Engineer: A methionine on one of the target's helices lies where separate helices of a 67-residue minibinder converge. The target is a DUF4406 domain-containing protein from Sphingobacteriaceae.

Target sequence: MNKPKLYISGAITGKPDLNRTKFANATKTFRDLGYIVVNPHEICYDLKEDEWNQCMRRCIIALMDCDTVILLDDWQSSTGATVEYQLAFGIGMEVFNIDLFLKCIQP

Starting binder: MSRYKIEALAEVAGMSVEDVRAFIRENPGRSFSEIAELLAERNGVDPSEMLEQLALQMFEAARRRFQ

Predicted starting complex, target first:
């Protein structure tokens, strides 16, 4: 019926351009394949850098509405992505590294 | 809906787990955030405030586990 709703999780703070291009590329890839995708930068588009706590809270609610977490390759260096991983793991969501997920959905 | 999500809704809404499960059954097809908003409306609470409390609770619980 429906493809799983995907949450893109990865490092933001301290990355060049807050990794916006990396998130956008992953988002476009899966949207082009027909997935509903949550990109944290789209959730927090209106928030300032010093409003990280508010962004994180919005993202947690969005995460709770998703089925699957897609981990970008730099996720372990991020406190925010680590929190997301622990929540997803603790509630039994499916969690994949992006490269593994792409392999799993190839014909 | 996962047991973790149901328990979080129950705690923040001040309801039993059984009542939350019943509410979810009465509102099929609704997401976690939609159920939370509907519960807030039922209880006369601002839906945004309920979502904020849920997110805060989940964030703090996950953060403590990394300590």
């Amino acid at each position: 019926m429906n493809k799983p709703k995907l949450y893109i999780s990865g490092a933001i703070t301290g990355k060049p351009d807050l990794n916006r291009t990396k998130f956008a590329n992953a988002t476009k890839t899966f949207r082009d394949l027909g997935y509903i995708v949550v990109n944290p930068h789209e959730i927090c588009y209106d928030l300032k850098e010093d409003e990280w706590n508010q962004c994180m809270r919005r993202c947690i609610i969005a995460l709770m509405d998703c089925d699957t977490v897609i981990l970008l390759d730099d996720w372990q260096s991020s406190t925010g992505a680590t929190v997301e991983y622990q929540l997803a793991f603790g509630i039994g969501m499916e969690v994949f590294n992006i490269d593994l997920f792409l392999k799993c959905i190839q014909p | 809906m996962s047991r973790y999500k149901i328990e979080a809704l129950a705690e923040v809404a001040g309801m039993s787990v059984e009542d939350v499960r019943a509410f979810i059954r009465e509102n099929p097809g609704r997401s976690f955030s939609e159920i939370a908003e509907l519960l807030a409306e039922r209880n006369g609470v601002d839906p945004s405030e309920m979502l904020e409390q849920l997110a805060l609770q989940m964030f703090e619980a996950a953060r403590r586990r990394f300590q």

Analyst: That is target Met64, flanked by nonpolar Ile60, Ile61, Leu87 and Ile91 and charged Arg57 and Asp65. Each step makes substitutions in the best binder so far, the baseline. All structures and outcomes here come from computation, not experiment.

Engineer: We are deciding which designs to keep, so should p.Phe66Gln bind worse than the starting design?

Analyst: Yes, it is predicted to bind worse. Phe66, ending binder helix 4, rests against target Thr82 and Gln86, while the glutamine variant has no reliable pose. That suggests this spot prefers a nonpolar side chain.

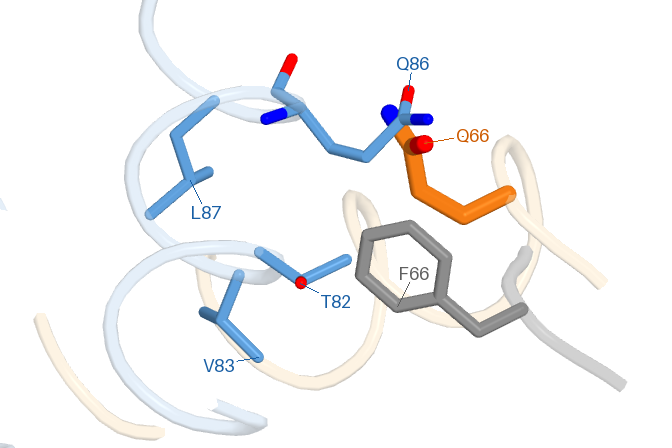
Here p.Phe66Gln is overlaid on the earlier pose, with the old side chain gray, the new one orange, and target Thr82, Val83, Gln86 and Leu87 blue. Dashes in these pictures mark polar contacts in a single prediction; the description keeps to bonds found in a majority of the models.

Engineer: Say what p.Glu52Asp + p.Leu56Ala does to the interaction.

Analyst: It tightens the predicted interaction and becomes the baseline. On binder helix 4, the shorter Asp52 keeps glutamate's salt bridge to target Arg57, which position 56 only grazes before and after. These similar contacts do not explain the gain, and neither substitution can be credited alone.

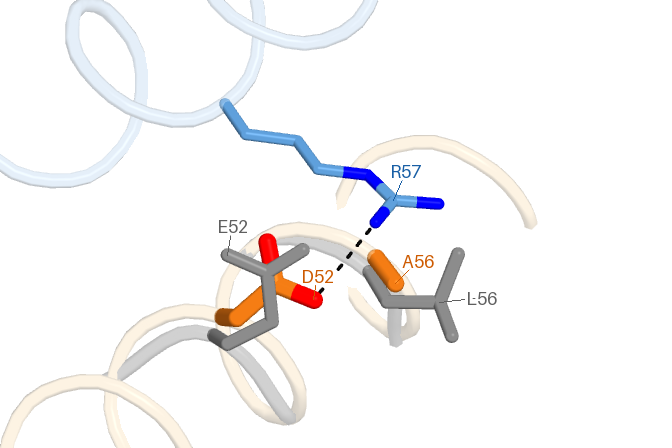
The substitutions p.Glu52Asp + p.Leu56Ala appear beside target Arg57.

Engineer: What's the binding outcome of p.Leu51Arg + p.Met58Glu?

Analyst: A large predicted reduction. On binder helix 4, Leu51 covers target Ile61, and Met58 lies against target Ile60, Met64 and Leu87. The variant cannot be placed with confidence, plausibly because burying charges against nonpolar groups strips away their water without compensation.

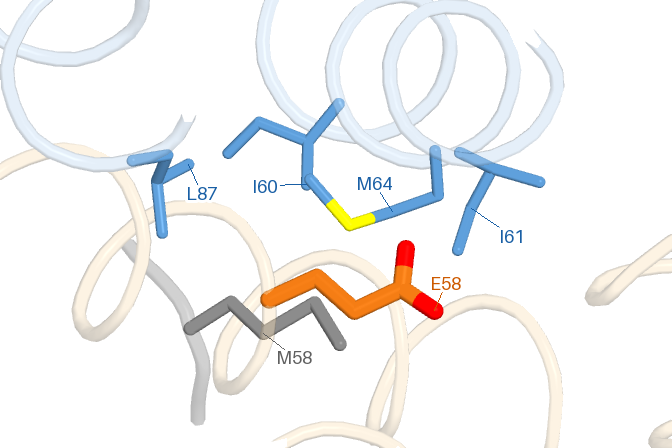
Overlaid on the earlier pose, p.Met58Glu appears with target Ile60, Ile61, Met64 and Leu87.

Engineer: Should p.Leu51Ala + p.Met58Pro bind worse than the baseline?

Analyst: Yes, far worse, by prediction. No dependable pose emerges. Alanine offers less reach toward target Ile61, and proline, lacking a backbone hydrogen-bond donor, may distort binder helix 4 opposite target Met64. Either could be responsible.

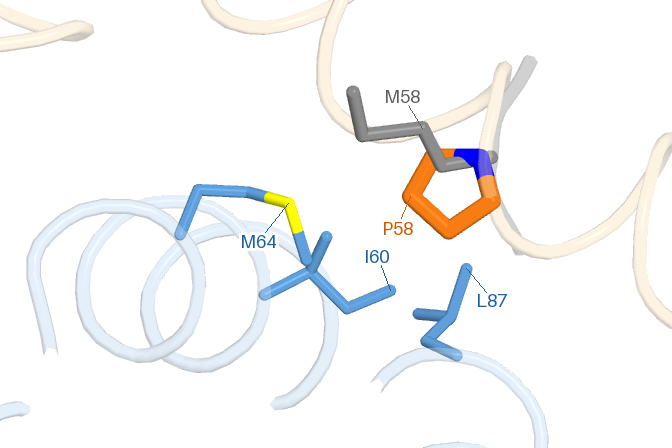
Target Ile60, Met64 and Leu87 are drawn with p.Met58Pro, overlaid on the earlier pose.

Engineer: Say what p.Phe66Leu does to the interaction.

Analyst: It tightens the modelled interaction and is carried forward. Binder Leu66 keeps the contact with target Thr82 and trades target Gln86 for Val83. Given glutamine's result, the likely preference is for nonpolar surface, with branched leucine fitting better than a flat ring.

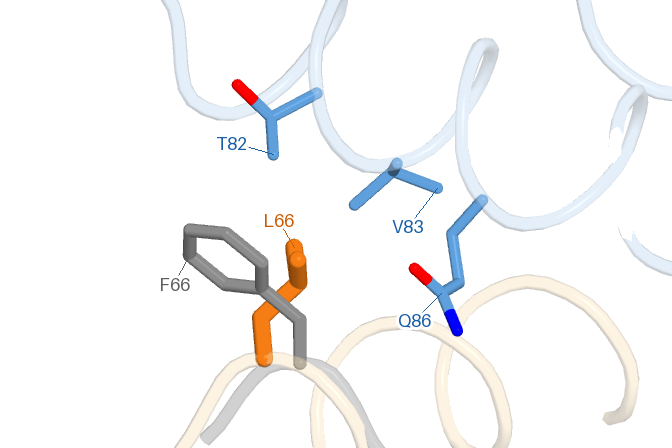
The substitution p.Phe66Leu appears with target Thr82, Val83 and Gln86.

Engineer: What's the binding outcome of p.Ala55Val + p.Phe59Ile + p.Leu66Ala?

Analyst: A large computed reduction. Along binder helix 4, Val55 keeps target Ile60 and Ile61 but loses Arg57. Binder Phe59 spans target Trp52, Met56, Ile60 and Val83, whereas isoleucine reaches only Ile60. Binder Ala66 leaves target Thr82 and Val83 and merely brushes Gln86. The pose moves too, so reduced nonpolar coverage is only a plausible cause.

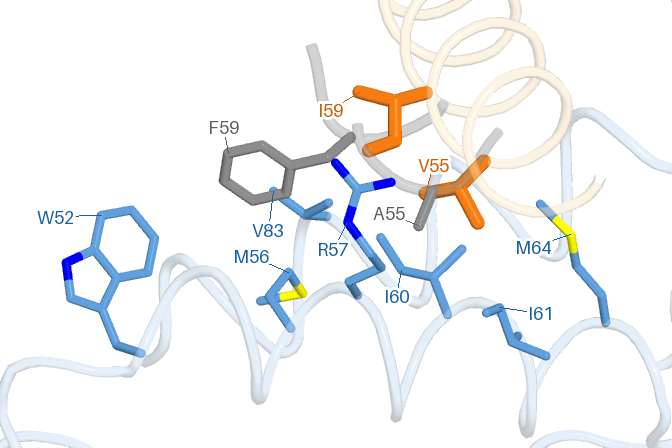
The substitutions p.Ala55Val + p.Phe59Ile appear with target Trp52, Met56, Arg57, Ile60, Ile61 and Val83.

Engineer: Should p.Asp52Phe bind worse than the baseline?

Analyst: Yes, it is expected to bind far worse. Phenylalanine cannot replace binder Asp52's salt bridge to target Arg57, and the variant's placement is uncertain. Both glutamate and aspartate form that bridge, so the negative charge probably matters.

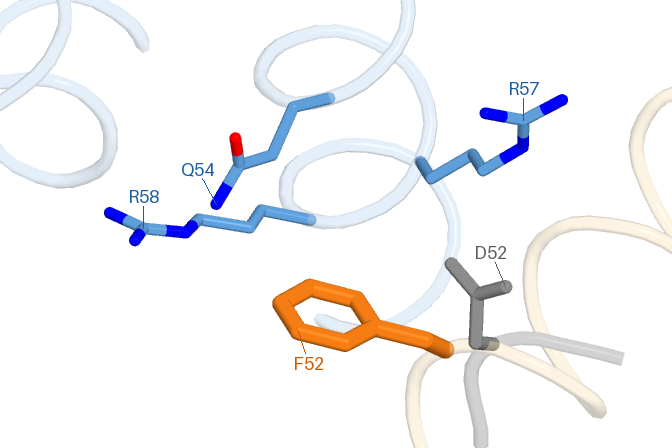
Target Gln54, Arg57 and Arg58 are drawn with p.Asp52Phe.

Engineer: Say what p.Ser31Leu + p.Ser48Asp does to the interaction.

Analyst: It greatly loosens the predicted interaction. In a binder loop, Leu31 presses against target Asp65, which serine hardly reaches. Position 48, on helix 4, has no lasting target contact either way. Binder Tyr4, Met58 and Leu66 lose target Leu87, Ile60 and Val83 respectively, which may outweigh the added contact.

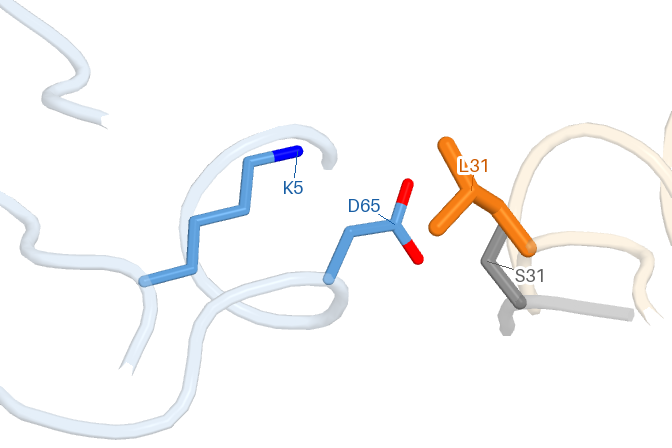
The substitution p.Ser31Leu appears with target Lys5 and Asp65.

Engineer: What's the binding outcome of p.Tyr4Phe?

Analyst: No meaningful predicted shift, so the baseline stays. Either ring on binder helix 1 lies against target Leu87 and Ile91, suggesting that the hydroxyl adds little here. Binder Leu66 loses target Val83 without evident cost.

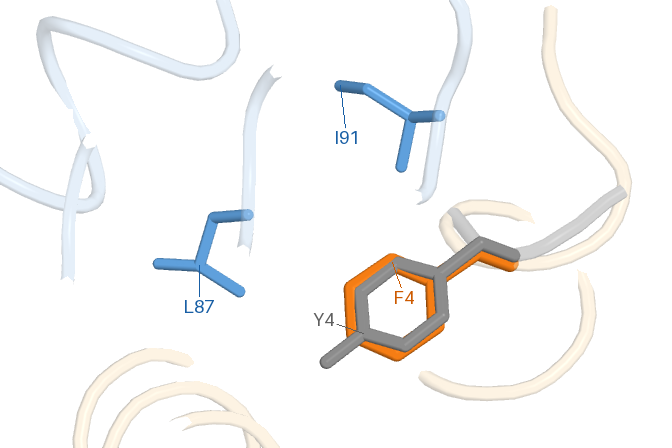
Target Leu87 and Ile91 are drawn with p.Tyr4Phe.

Engineer: Should p.Phe32Met + p.Leu51Ala + p.Leu54Glu bind worse than the baseline?

Analyst: Yes, far worse in the predictions. Phe32, on binder helix 3, covers target Met64 and hydrogen-bonds through its backbone to target Asp65. On binder helix 4, Leu51 meets target Ile61 and Leu54 skims it. The variant has no trustworthy pose, perhaps because it removes nonpolar bulk and adds charge beside that patch.

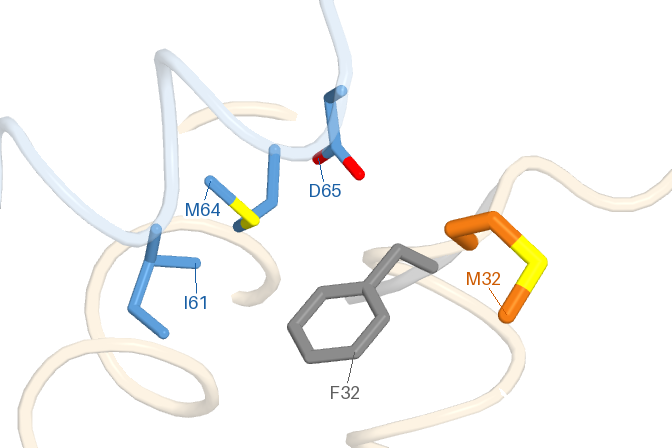
Overlaid on the earlier pose, p.Phe32Met appears with target Ile61, Met64 and Asp65.

Engineer: Say what p.Ser31Leu does by itself.

Analyst: It greatly loosens the modelled interaction. Binder Leu31 again meets target Asp65, and binder Met58 again loses target Ile60, although binder Lys5 gains target Ile91 and binder Leu54 gains target Met64. On this baseline, leucine may crowd the acid and disturb the packing nearby.

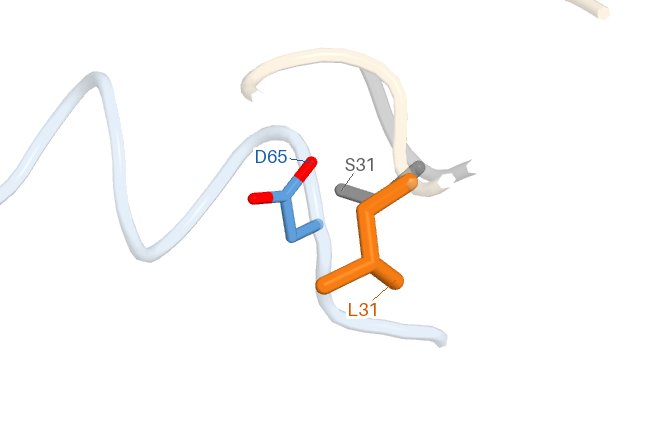
The substitution p.Ser31Leu appears beside target Asp65.

Engineer: What's the binding outcome of p.Met58Leu?

Analyst: No meaningful computed shift, and it is not adopted. Binder Leu58 keeps target Ile60 and Met64 and adds Leu87, which methionine misses in this baseline. A nonpolar side chain of similar size seems to serve equally well.

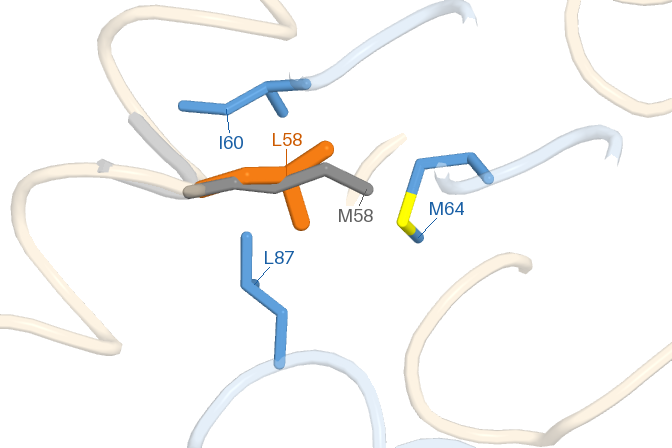
Target Ile60, Met64 and Leu87 are drawn with p.Met58Leu.

Engineer: Should p.Tyr4Phe + p.Met58Leu bind worse than the baseline?

Analyst: Yes, it is predicted to bind worse, though each is neutral alone. Binder Phe4 keeps target Ile91 but trades Leu87 for Gly90, while binder Leu58 meets only target Ile60 and Met64. Binder Phe59 and Leu66 lose target Trp52 and Val83 respectively. Small changes on the same patch apparently interfere with each other.

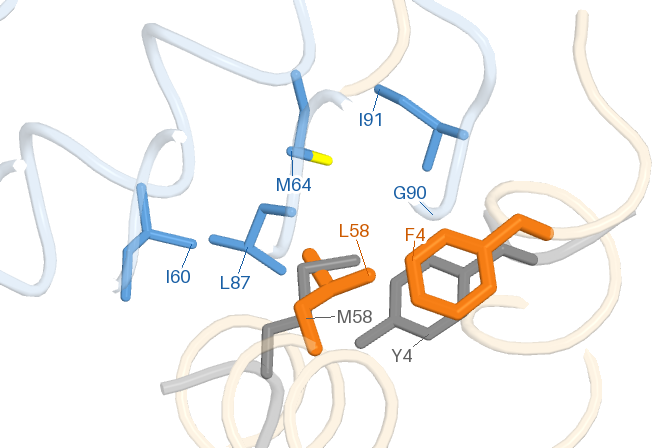
The substitutions p.Tyr4Phe + p.Met58Leu appear with target Ile60, Met64, Leu87, Gly90 and Ile91.

Engineer: Say what p.Phe32Leu + p.Ala62Gln + p.Leu66Phe does to the interaction.

Analyst: It greatly loosens the predicted interaction. Binder Leu32 keeps target Met64 and Asp65, and Gln62, on binder helix 4, keeps alanine's partners, target Gln86 and Leu87. But the pose changes: binder position 66 moves from target Thr82 and Val83 to Phe89 and Gly90, and binder Ala55 loses target Arg57 and Ile60. Added bulk may displace the helix, though no single cause is isolated.

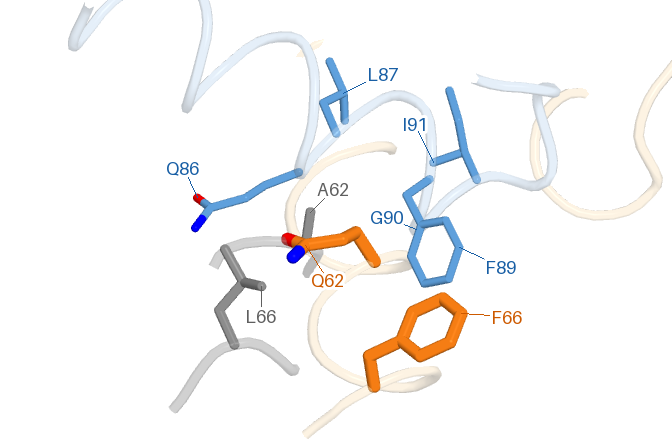
With the old binder overlaid on the new pose, p.Ala62Gln + p.Leu66Phe appears beside target Gln86, Leu87, Phe89 and Gly90.

Engineer: What's the binding outcome of p.Tyr4Phe + p.Lys5Arg + p.Met58Arg?

Analyst: A large expected reduction. On binder helix 1, Phe4 loses target Leu87. Binder Arg5 retains lysine's packing and hydrogen bond with target Met64, while also touching target Ile91 and bonding to the backbone of target Cys66. Binder Arg58 keeps target Met64 but trades Ile60 for Leu87. Its charge among nonpolar groups may cost more than new hydrogen bonds return.

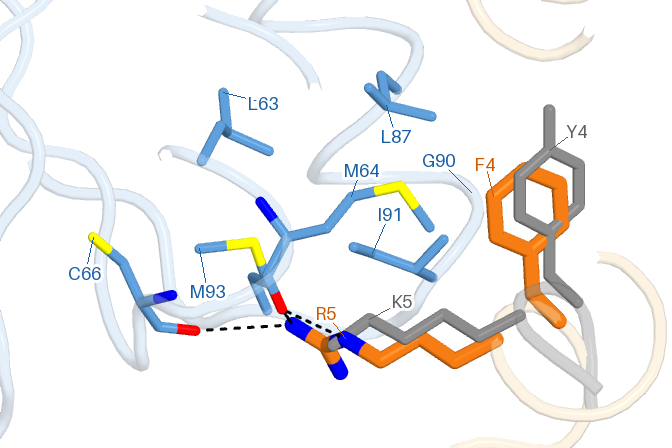
The substitutions p.Tyr4Phe + p.Lys5Arg appear with target Met64, Cys66, Leu87 and Ile91.

Engineer: Should p.Ser2Asn + p.Arg30Lys bind worse than the baseline?

Analyst: Yes, worse, by prediction. Both lie in binder loops. Asn2 hydrogen-bonds to the backbone of target Ile91, which serine only grazes, and position 30 has no persistent target contact with either side chain. The contacts do not explain the loss.

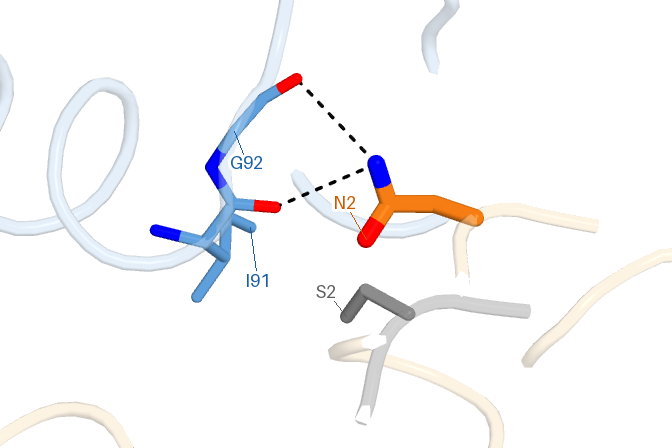
Target Ile91 and Gly92 are drawn with p.Ser2Asn.

Engineer: Say what p.Phe32Pro does to the interaction.

Analyst: Nothing notable; the modelled interaction holds, and the baseline stays. Binder Pro32 rests on target Asp65, giving up the backbone hydrogen bond to it and the contact with target Met64. The binder repositions, losing contacts with target Arg57, Ile61 and Leu87. Its Ser2 and Lys5 gain hydrogen bonds to the backbones of target Ile91 and Cys66 respectively, which may compensate.

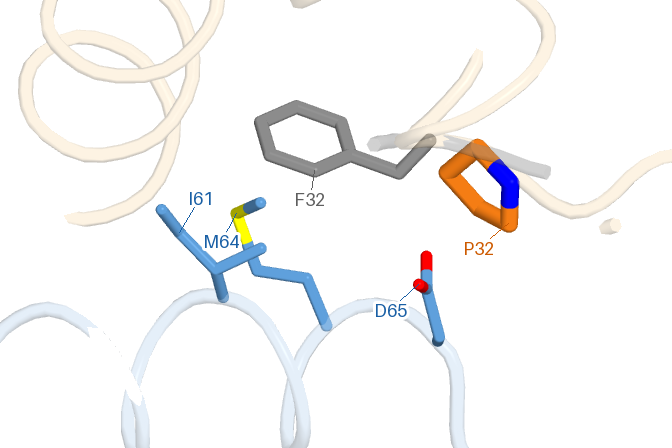
The substitution p.Phe32Pro appears with target Ile61, Met64 and Asp65.

Engineer: What's the binding outcome of p.Ser2Leu + p.Ala56Trp?

Analyst: A large predicted reduction. Binder Leu2 gains packing against target Ile91 and Met93, while binder Trp56 loses alanine's faint touch on target Arg57. Binder Tyr4, Met58 and Phe59 lose target Leu87, Ile60 and Trp52 respectively, so a gain at the edge may come at the expense of the main patch.

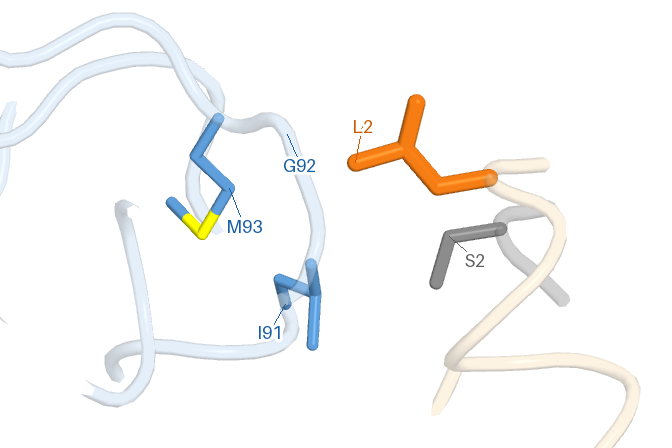
Target Ile91, Gly92 and Met93 are drawn with p.Ser2Leu.

Engineer: Should p.Ser31Leu + p.Ala55Ile + p.Met58Leu bind worse than the baseline?

Analyst: No, it is predicted to bind far better, and it becomes the baseline. Binder Leu31 meets target Asp65. Binder Ile55 leaves target Arg57 but brings more nonpolar bulk to Ile60 and Ile61, and binder Leu58 keeps target Met64 while trading Ile60 for Ile91. In the altered pose, binder Ser2 and Lys5 gain hydrogen bonds to the target backbone, although binder Tyr4 loses target Leu87 and binder Phe59 loses target Trp52 and Met56.

Alone, p.Ser31Leu is strongly unfavorable and p.Met58Leu neutral, while p.Ala55Ile is never isolated. The gain belongs to the combination, which may suit the new pose.

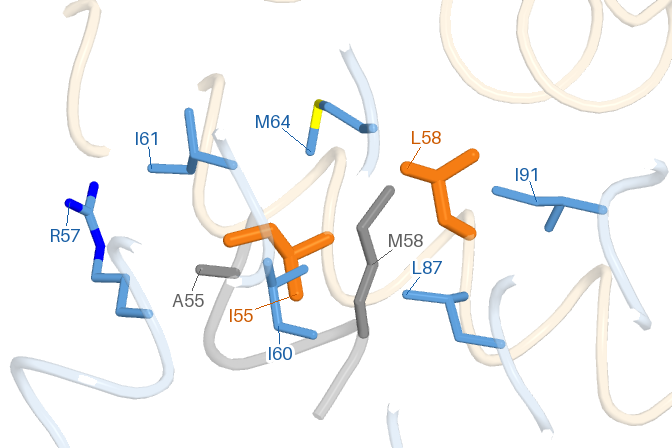
The substitutions p.Ala55Ile + p.Met58Leu appear with target Arg57, Ile60, Ile61, Met64, Leu87 and Ile91.

Engineer: Which design is best overall?

Analyst: The one carrying p.Ser31Leu + p.Glu52Asp + p.Ala55Ile + p.Leu56Ala + p.Met58Leu + p.Phe66Leu. Its interface is confidently modelled, and it is predicted to bind far better than the start.

Final binder: MSRYKIEALAEVAGMSVEDVRAFIRENPGRLFSEIAELLAERNGVDPSEMLDQLIAQLFEAARRRLQ

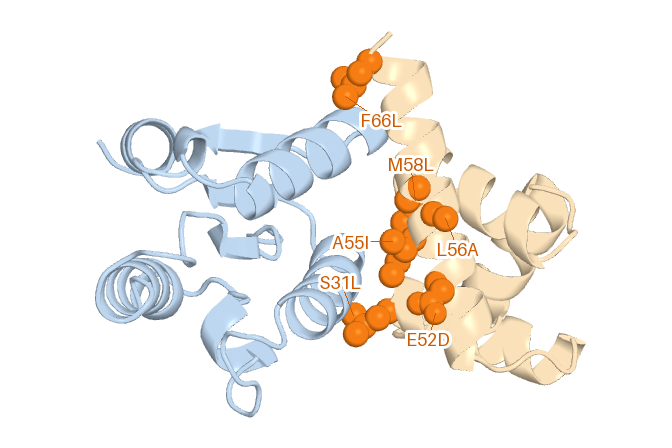
The final complex shows the target in pale blue and the binder in pale orange, with side chains that differ from the start as orange spheres.

Engineer: What does this target want from a binder?

Analyst: The predictions favor a nonpolar face on binder helix 4: Ile55 against target Ile60 and Ile61, binder Leu54 and Leu58 on target Met64, and aromatic binder Phe59 across target Ile60, Val83 and Leu87. The binder's small Ala62 and branched Leu66 extend that face to target Gly90, and a ring at binder position 4 covers target Ile91.

Around this patch, they favor an acid at binder position 52 for target Arg57, hydrogen bonds from binder Ser33 and the Phe32 backbone to target Asp65, and donors at binder positions 2 and 5 for the target backbone.

They argue against losing that acid or putting glutamine at binder position 66. Charge or proline at 58 and smaller side chains at 51 or 59 also look unfavorable, though that evidence comes from combined substitutions. Combinations need their own assessment, since neutral substitutions can hurt together, and Leu31 is favored here only alongside Ile55 and Leu58.